# Tuning a nanobody against CheE

On the bacterial chemotaxis protein CheE, the starting nanobody covered a helical surface where acidic side chains surrounded a tyrosine and small nonpolar residues. It also lay along an N-terminal stretch bearing arginines and leucines.

CheE sequence: MTVITHNRRRSRLSTLVDQPGGVSVGVALNQARANLAGLESRSREIIQEQVTALAAMPAPVGVDETALDKAYAHASAVIDAAGPFELNDLCAAAANLCDLIDAAPEGRSFDWRVVTVHAQALRLLLTLPAEAADARAKVLDSLKDVLKAKVPGAGEPEA

Starting nanobody: EVQLVESGGGLVQPGGSLRLSCAASRFKISRNYMYWVRQAPGKGLEWVSEIEPFSDTTKYPDSVKGRFTISRDNAKNTLYLQMNSLRPEDTAVYYCAAIKERNINGVLAVILGYRGQGTLVTVSS

Backbone model:
Amino acid sequence: MTVITHNRRRSRLSTLVDQPGGVSVGVALNQARANLAGLESRSREIIQEQVTALAAMPAPVGVDETALDKAYAHASAVIDAAGPFELNDLCAAAANLCDLIDAAPEGRSFDWRVVTVHAQALRLLLTLPAEAADARAKVLDSLKDVLKAKVPGAGEPEA
Amino acid sequence: EVQLVESGGGLVQPGGSLRLSCAASRFKISRNYMYWVRQAPGKGLEWVSEIEPFSDTTKYPDSVKGRFTISRDNAKNTLYLQMNSLRPEDTAVYYCAAIKERNINGVLAVILGYRGQGTLVTVSS
């Protein structure tokens, strides 16, 4: 799946970056949904591995951009694995962490409790039954509140 | 607001070398697919290098492979293009570009696409 994504990026570069300092408007790359049951099972294993690794990360002391990059990479891997199978809660929770890390001011230590809370939320979302829609929604809402509190205006749809 | 600022362009003789830099602000090059693209007079944008997020994996089209090297310094948040054995056909405006993709509701979408203002490279005798 990710290999196909790389080819699509290069073939579309002129459209995606046609203006200086341009902002993407969510150009869809027309990804076909993955439909193989065995691939979904492997995808859930990958998600579990990434969430476990994220949760195991020690909180850094002081400013540590390498630790932030690693946490970001774990969250990105969750999104990539979950997206083709429409595991939308996992995508949303992981994306919320990515947005928080991306908004972090340069040269300042990051409140690692943000990472810890997201890792715990991802673990919970992996274990909750599909029928537990209210519990899933509450988890996602609490993470969105963290984003709004730390980054005013973040998470709002772009016009 | 994201800014990508290219520098290092200029006039160079065929066979010469140049090193382009791209300083990024409010944007981390380590977390995104980064590109150098170029636009020769009267032509469209052509990618000339790619570096993946979170790794040192790089890719090049045949036209520059072996002559151009993309790299980055994550501590300085700066992307580089080392251009060697330059030819007149390498004359172009060179742009630093960034792409962030995300799966949203089963659709792979570009959520961030930026290009800098460019730096002119002229290869001429």
């Amino acid at each position: 799946m990710t290999v196909i994504t790389h080819n699509r990026r290069r073939s579309r570069l002129s459209t995606l970056v046609d203006q200086p300092g341009g902002v993407s408007v969510g150009v869809a790359l027309n990804q076909a949904r993955a439909n193989l049951a065995g691939l979904e099972s492997r995808s859930r294993e990958i998600i579990q591995e990434q969430v476990t690794a994220l949760a195991a990360m020690p909180a850094p002391v002081g400013v540590d951009e390498t630790a932030l990059d690693k946490a970001y990479a774990h969250a990105s891997a969750v999104i990539d694995a979950a997206g083709p199978f429409e595991l939308n809660d996992l995508c949303a929770a992981a994306a919320n962490l990515c947005d928080l890390i991306d908004a972090a001011p340069e040269g300042r230590s990051f409140d690692w409790r943000v990472v810890t809370v997201h890792a715990q939320a991802l673990r919970l979302l992996l274990t909750l039954p599909a029928e537990a829609a209210d519990a899933r929604a509450k988890v996602l809402d609490s993470l969105k509140d963290v984003l709004k509190a730390k980054v005013p205006g973040a998470g709002e749809p772009e016009a | 607001e994201v800014q990508l600022v290219e520098s290092g362009g200029g006039l160079v003789q065929p066979g010469g070398s140049l090193r382009l830099s791209c300083a990024a602000s409010r944007f981390k090059i380590s977390r995104n697919y980064m590109y150098w693209v170029r636009q020769a007079p009267g032509k469209g944008l052509e990618w000339v290098s790619e570096i993946e997020p979170f790794s040192d994996t790089t890719k090049y089209p045949d036209s520059v492979k072996g002559r151009f090297t993309i790299s980055r310094d994550n501590a300085k948040n700066t992307l580089y293009l080392q251009m060697n054995s330059l030819r007149p056909e390498d004359t172009a405006v060179y742009y630093c570009a960034a792409i962030k993709e995300r799966n949203i509701n089963g659709v792979l979408a570009v959520i961030l696409g930026y290009r800098g203002q460019g730096t002119l490279v002229t290869v001429s005798s």

All structures and binding effects described here came from computer prediction, with no laboratory testing. Each round applied swaps to the incumbent, the best design so far. Numbering is sequential along each chain rather than by antibody convention, and residues are the nanobody's unless attributed to CheE.

## Round 1: F54H

F54 in CDR2 rested against CheE Y72 and A73. Histidine was predicted to impair binding severely, and no reliable pose emerged. Its smaller, more polar ring probably suited this nonpolar patch poorly.

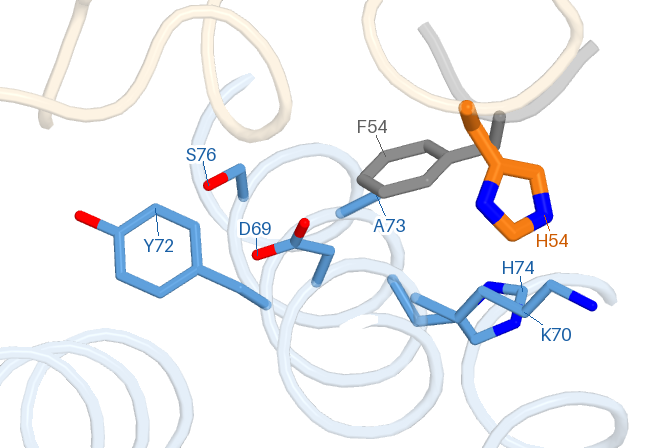
F54H near CheE Y72 and A73, with the old side chain gray, the new one orange and target residues blue. Only one of the repeated predictions is pictured each time, with dashes for its possible hydrogen bonds; some don't hold up in repeat predictions, and the text doesn't count them.

## Round 2: K28H, S30H and K100W

In CDR1, K28 paired with CheE E106 and S30 hydrogen-bonded to CheE D69. K100 in CDR3 engaged CheE Y72 and D102. Predicted binding was far weaker after the swaps. The nanobody could not be placed confidently, perhaps because it had lost positive charges facing an acidic surface.

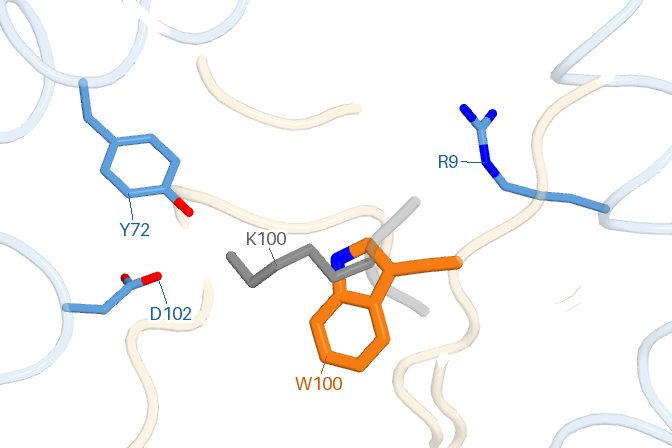
K100W, overlaid on the earlier pose, near CheE Y72 and D102.

## Round 3: L112S

L112 in CDR3 only grazed CheE S24. Serine left predicted binding about the same and was not kept. It brushed CheE S24 and V25, while V110 lost a backbone hydrogen bond to CheE G26. The leucine apparently contributed little here.

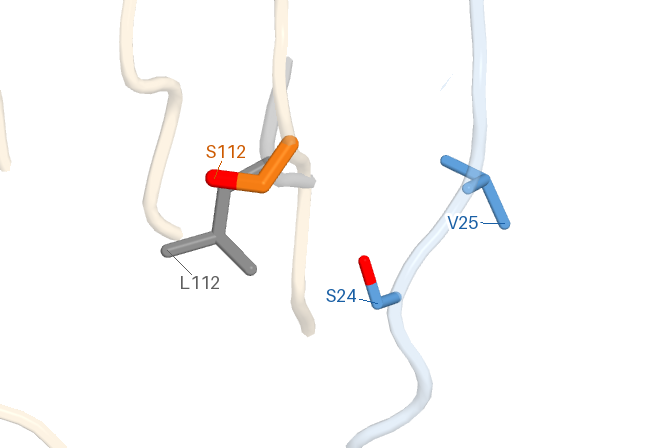
L112S beside CheE S24 and V25.

## Round 4: R31Y, E52L and I99M

R31 in CDR1 formed salt bridges with CheE E65, D69 and D102 and leaned on CheE Y72. E52 in CDR2 had no steady partner, and I99 in CDR3 touched CheE L13 and L16.

The variant was predicted to bind much more weakly and had no dependable pose. Removing arginine from the acidic cluster was a plausible cause, although that swap was not isolated.

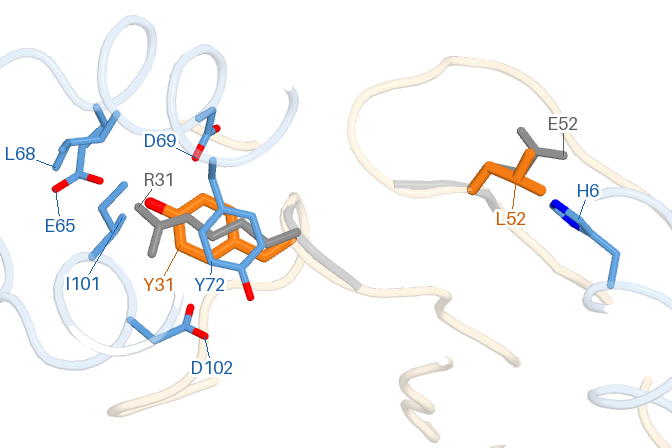
R31Y and E52L, overlaid on the earlier pose, with CheE E65, D69 and D102.

## Round 5: Y35W, A109W and G113Y

Y35 in CDR1 lay against CheE R9 and L13. In CDR3, A109 met CheE G26, and G113 skimmed CheE L16, V17 and nearby residues. Together the swaps were predicted to improve binding, giving a new incumbent.

W35 contacted CheE L13 and V17, and W109 covered CheE G26 through A28. Y113 nestled against CheE L16, V17 and Q19 and hydrogen-bonded to the target backbone. The larger rings probably buried enough surface to offset packing lost elsewhere.

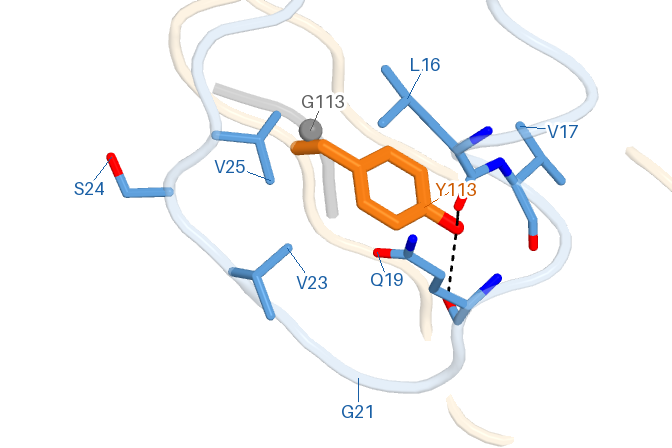
G113Y among CheE L16, V17, Q19 and V23.

## Round 6: L112S

L112 now lightly touched CheE V23 and V25. This time serine made predicted binding far weaker. It found no steady contact, and the pose shifted. The newly added aromatic residues may have made the loop less tolerant of this swap, but leucine's faint contacts did not explain the loss.

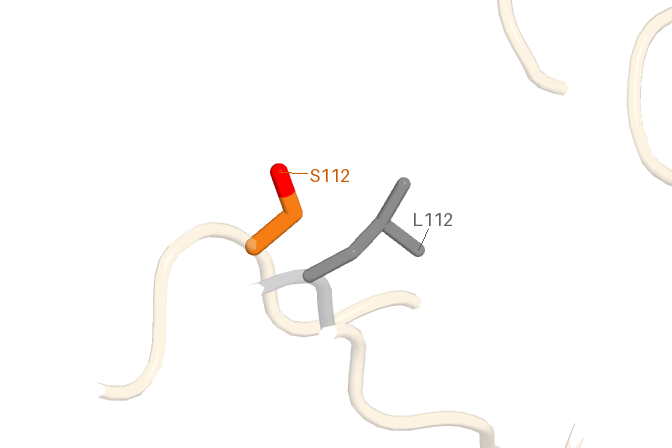
L112S, with the old binder overlaid on the new pose.

## Round 7: N103W, L112S and Y113G

Within CDR3, N103 sat against CheE G83, L112 grazed CheE V23 and V25, and Y113 held the stretch around CheE L16 and Q19. The variant was predicted to bind more tightly and became the incumbent, retaining W35 and W109.

W103 spread across CheE N30, Q31, I79, G83 and P84, while S112 and G113 made only glancing contact. Tryptophan's broad face may have outweighed the lost tyrosine bonds, though it was never tested alone.

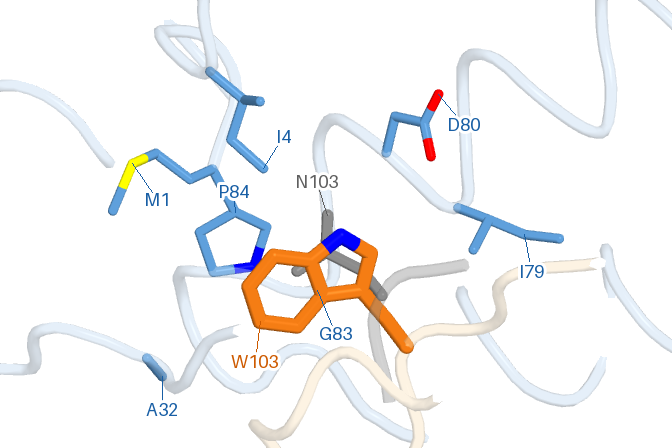
N103W near CheE I79, G83 and P84.

## Round 8: S30D, Y33H and R102Y

S30 hydrogen-bonded to CheE D69, and Y33 in CDR1 touched CheE R9. R102 in CDR3 lay along CheE I79 and A95 and paired with CheE D99. The swaps were predicted to impair binding greatly, leaving the pose uncertain. Likely reasons included placing one aspartate against another and removing a salt bridge.

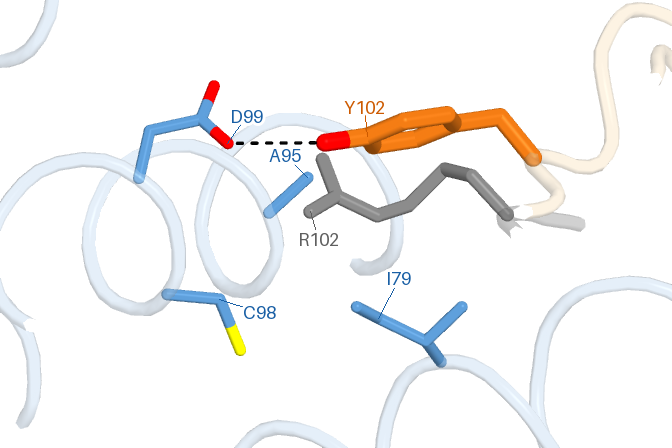
R102Y near CheE I79, A95 and D99.

## Round 9: I111T

I111 in CDR3 scarcely reached CheE V25. Predicted binding was essentially unchanged with threonine, so the incumbent stayed. T111 gained a backbone hydrogen bond to CheE V25 while K100 lost its bond to CheE Y72, possibly an even trade.

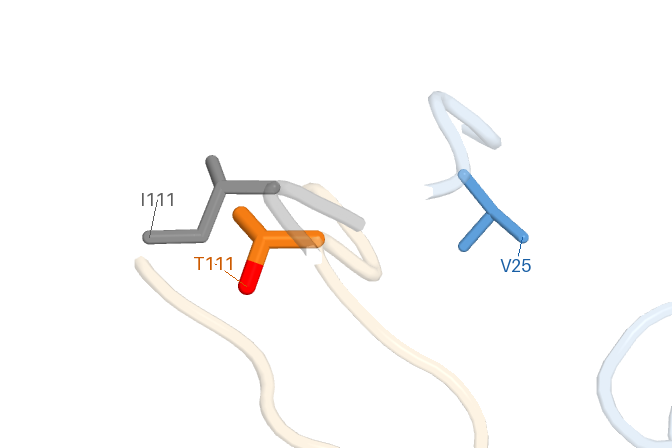
I111T beside CheE V25.

## Round 10: E50Y, F54M and G106W

E50 in CDR2 grazed CheE R10, F54 rested on CheE Y72 and A73, and G106 in CDR3 shared a backbone hydrogen bond with CheE A32. Predicted binding became much weaker.

In a shifted pose, Y50 had no steady partner, M54 met CheE D69 and A73, and W106 touched CheE E86. S30 and R31 lost their respective bonds to CheE D69 and E65, suggesting that the new packing came at CDR1's expense.

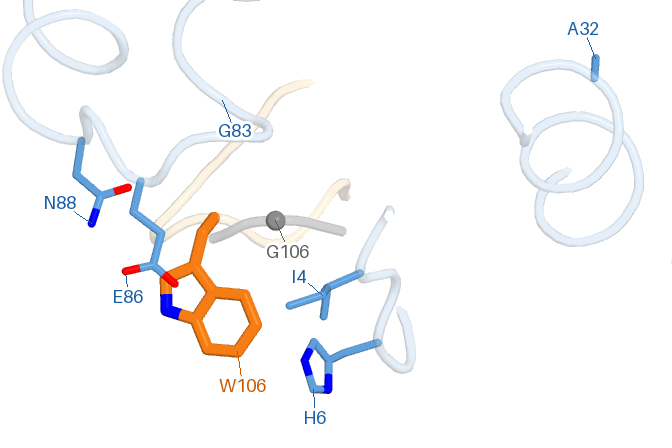
G106W near CheE A32, E86 and N88.

## Round 11: E50G, F54D and L108G

E50 still brushed CheE R10, and F54 covered CheE Y72 and A73. L108 in CDR3 held CheE L29 and N30 through packing and backbone bonds. This variant was predicted to bind far more weakly, with no convincing pose. Aspartate probably suited the nonpolar patch and its acidic surroundings badly, and glycine may have loosened CDR3.

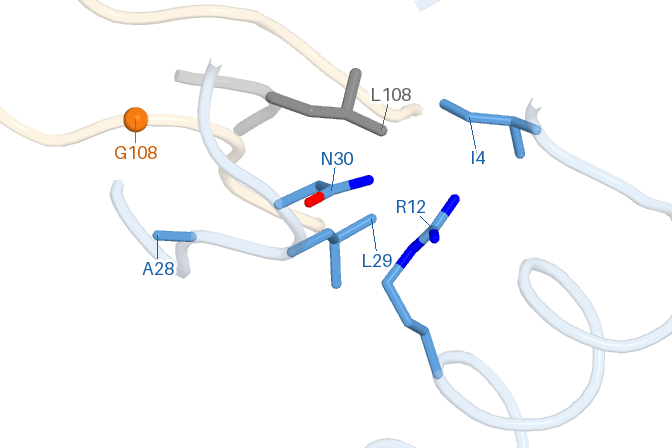
L108G, overlaid on the earlier pose, near CheE L29 and N30.

## Round 12: N105D

N105 in CDR3 made marginal contact with CheE N88. The swap had little predicted effect on binding and was dropped. Aspartate kept the same light touch, so its charge seemingly mattered little at this edge.

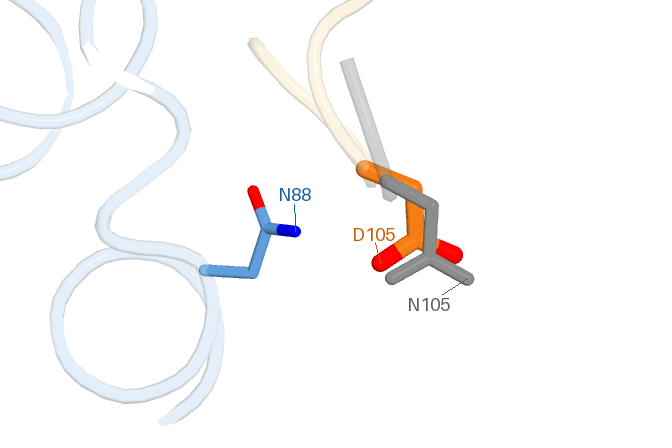
N105D beside CheE N88.

## Round 13: A97G

A97, at the base of CDR3, no longer had a steady target contact. Glycine was predicted to improve binding and joined the incumbent.

G97 had no partner either, but E101 moved its salt bridge from CheE R9 to CheE R12, and Y33 and W47 lost their packing against CheE R9 and R10, respectively. Any benefit was presumably indirect, perhaps from a more flexible loop base.

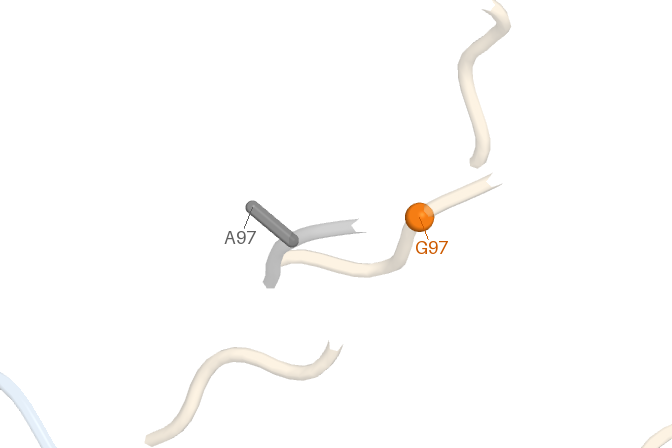
A97G, with no target residue close enough to draw.

## Round 14: R31G, G113T and Y114F

R31 bridged CheE E65, D69 and D102, whereas G113 and Y114 in CDR3 lacked steady contacts. The swaps were predicted to impair binding sharply.

G31 just reached CheE Y72, and T113 and F114 remained unengaged. The pose shifted, separating K28 from CheE E106 and breaking K100's hydrogen bond to CheE Y72. Losing the arginine anchor seemed the likeliest cause.

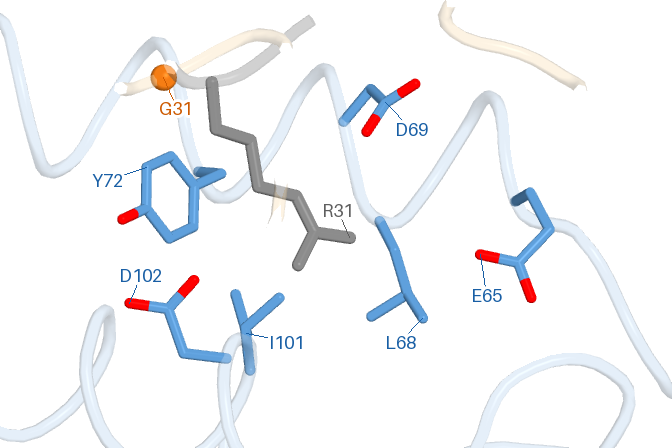
R31G near CheE E65, D69, Y72 and D102.

## Round 15: K28S, G106H and V107Q

K28 paired with CheE E106, G106 skimmed CheE G83, E86 and N88, and neighboring V107 had no steady partner. Predicted binding was much weaker for this combination.

S28 grazed CheE D69, and Q107 grazed CheE A28. H106 met CheE E86 and made a backbone hydrogen bond to CheE N88. These gains apparently could not replace the salt bridge and E101's lost packing against CheE R12.

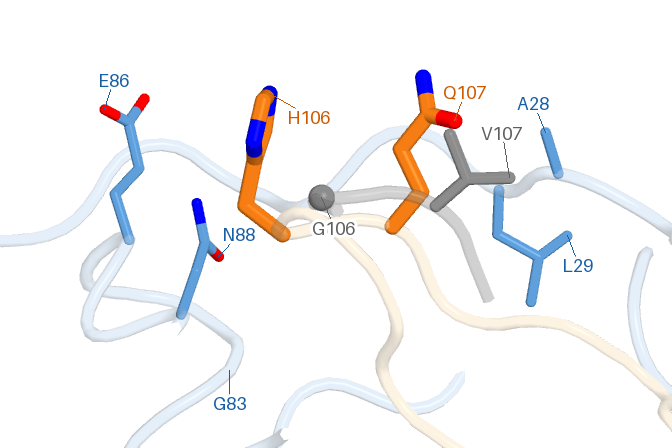
G106H and V107Q near CheE A28, E86 and N88, with the old binder overlaid on the new pose.

## Round 16: R31K, Y33G and W103R

R31 occupied the acidic cluster, Y33 leaned on CheE R12, and W103 covered CheE I79, G83 and P84. The variant was predicted to bind far more weakly and yielded no trustworthy pose. Lost aromatic packing may have been responsible, and lysine, though positive, cannot reproduce arginine's spread of hydrogen bonds.

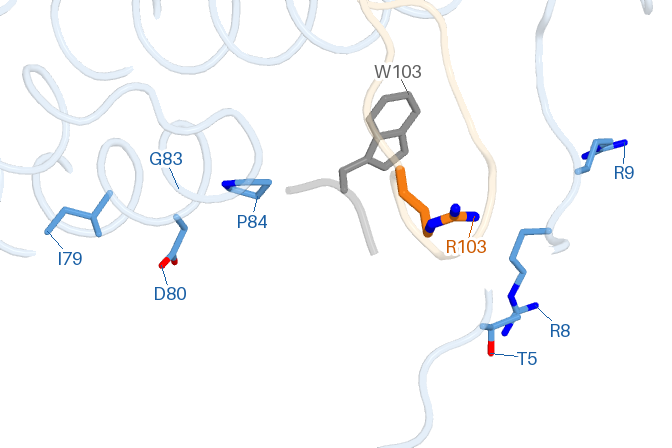
W103R near CheE I79, D80, G83 and P84.

## The resulting design

The best design came from round 13 and carried Y35W, A97G, N103W, A109W and L112S. It was predicted to bind far more tightly than the starting nanobody, with a confidently modelled interface.

Final sequence: EVQLVESGGGLVQPGGSLRLSCAASRFKISRNYMWWVRQAPGKGLEWVSEIEPFSDTTKYPDSVKGRFTISRDNAKNTLYLQMNSLRPEDTAVYYCGAIKERWINGVLWVISGYRGQGTLVTVSS

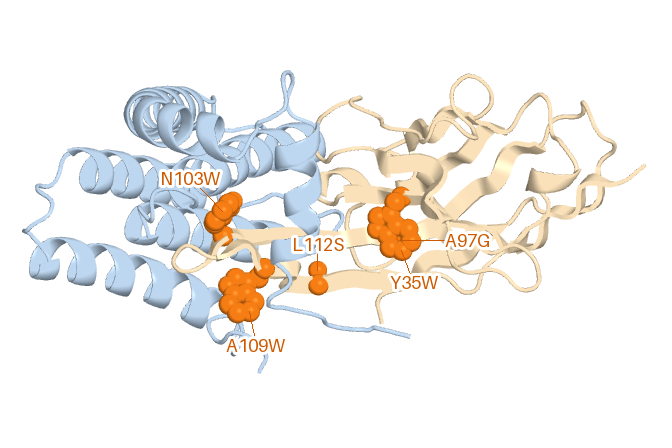
The final complex, with CheE pale blue, the nanobody pale orange and side chains differing from the start as orange spheres.

## What CheE wants from a binder

The predictions favored positive side chains facing the acidic surface: K28 at CheE E106, R31 at CheE E65, D69 and D102, K100 at CheE D102, and R102 at CheE D99. Neutral S30 added a hydrogen bond, while acidic E101 and aromatic Y33 engaged CheE R12.

They also favored large nonpolar rings, with F54 on CheE Y72 and A73 and W103 on CheE I79, G83 and P84, along with glycine at nanobody position 97.

The changes to avoid were polar replacements for F54, removal of the positive anchors and possibly bulk at nanobody position 106. Much of this evidence came from combined swaps, and L112S showed that one swap's predicted effect could change with the sequence around it.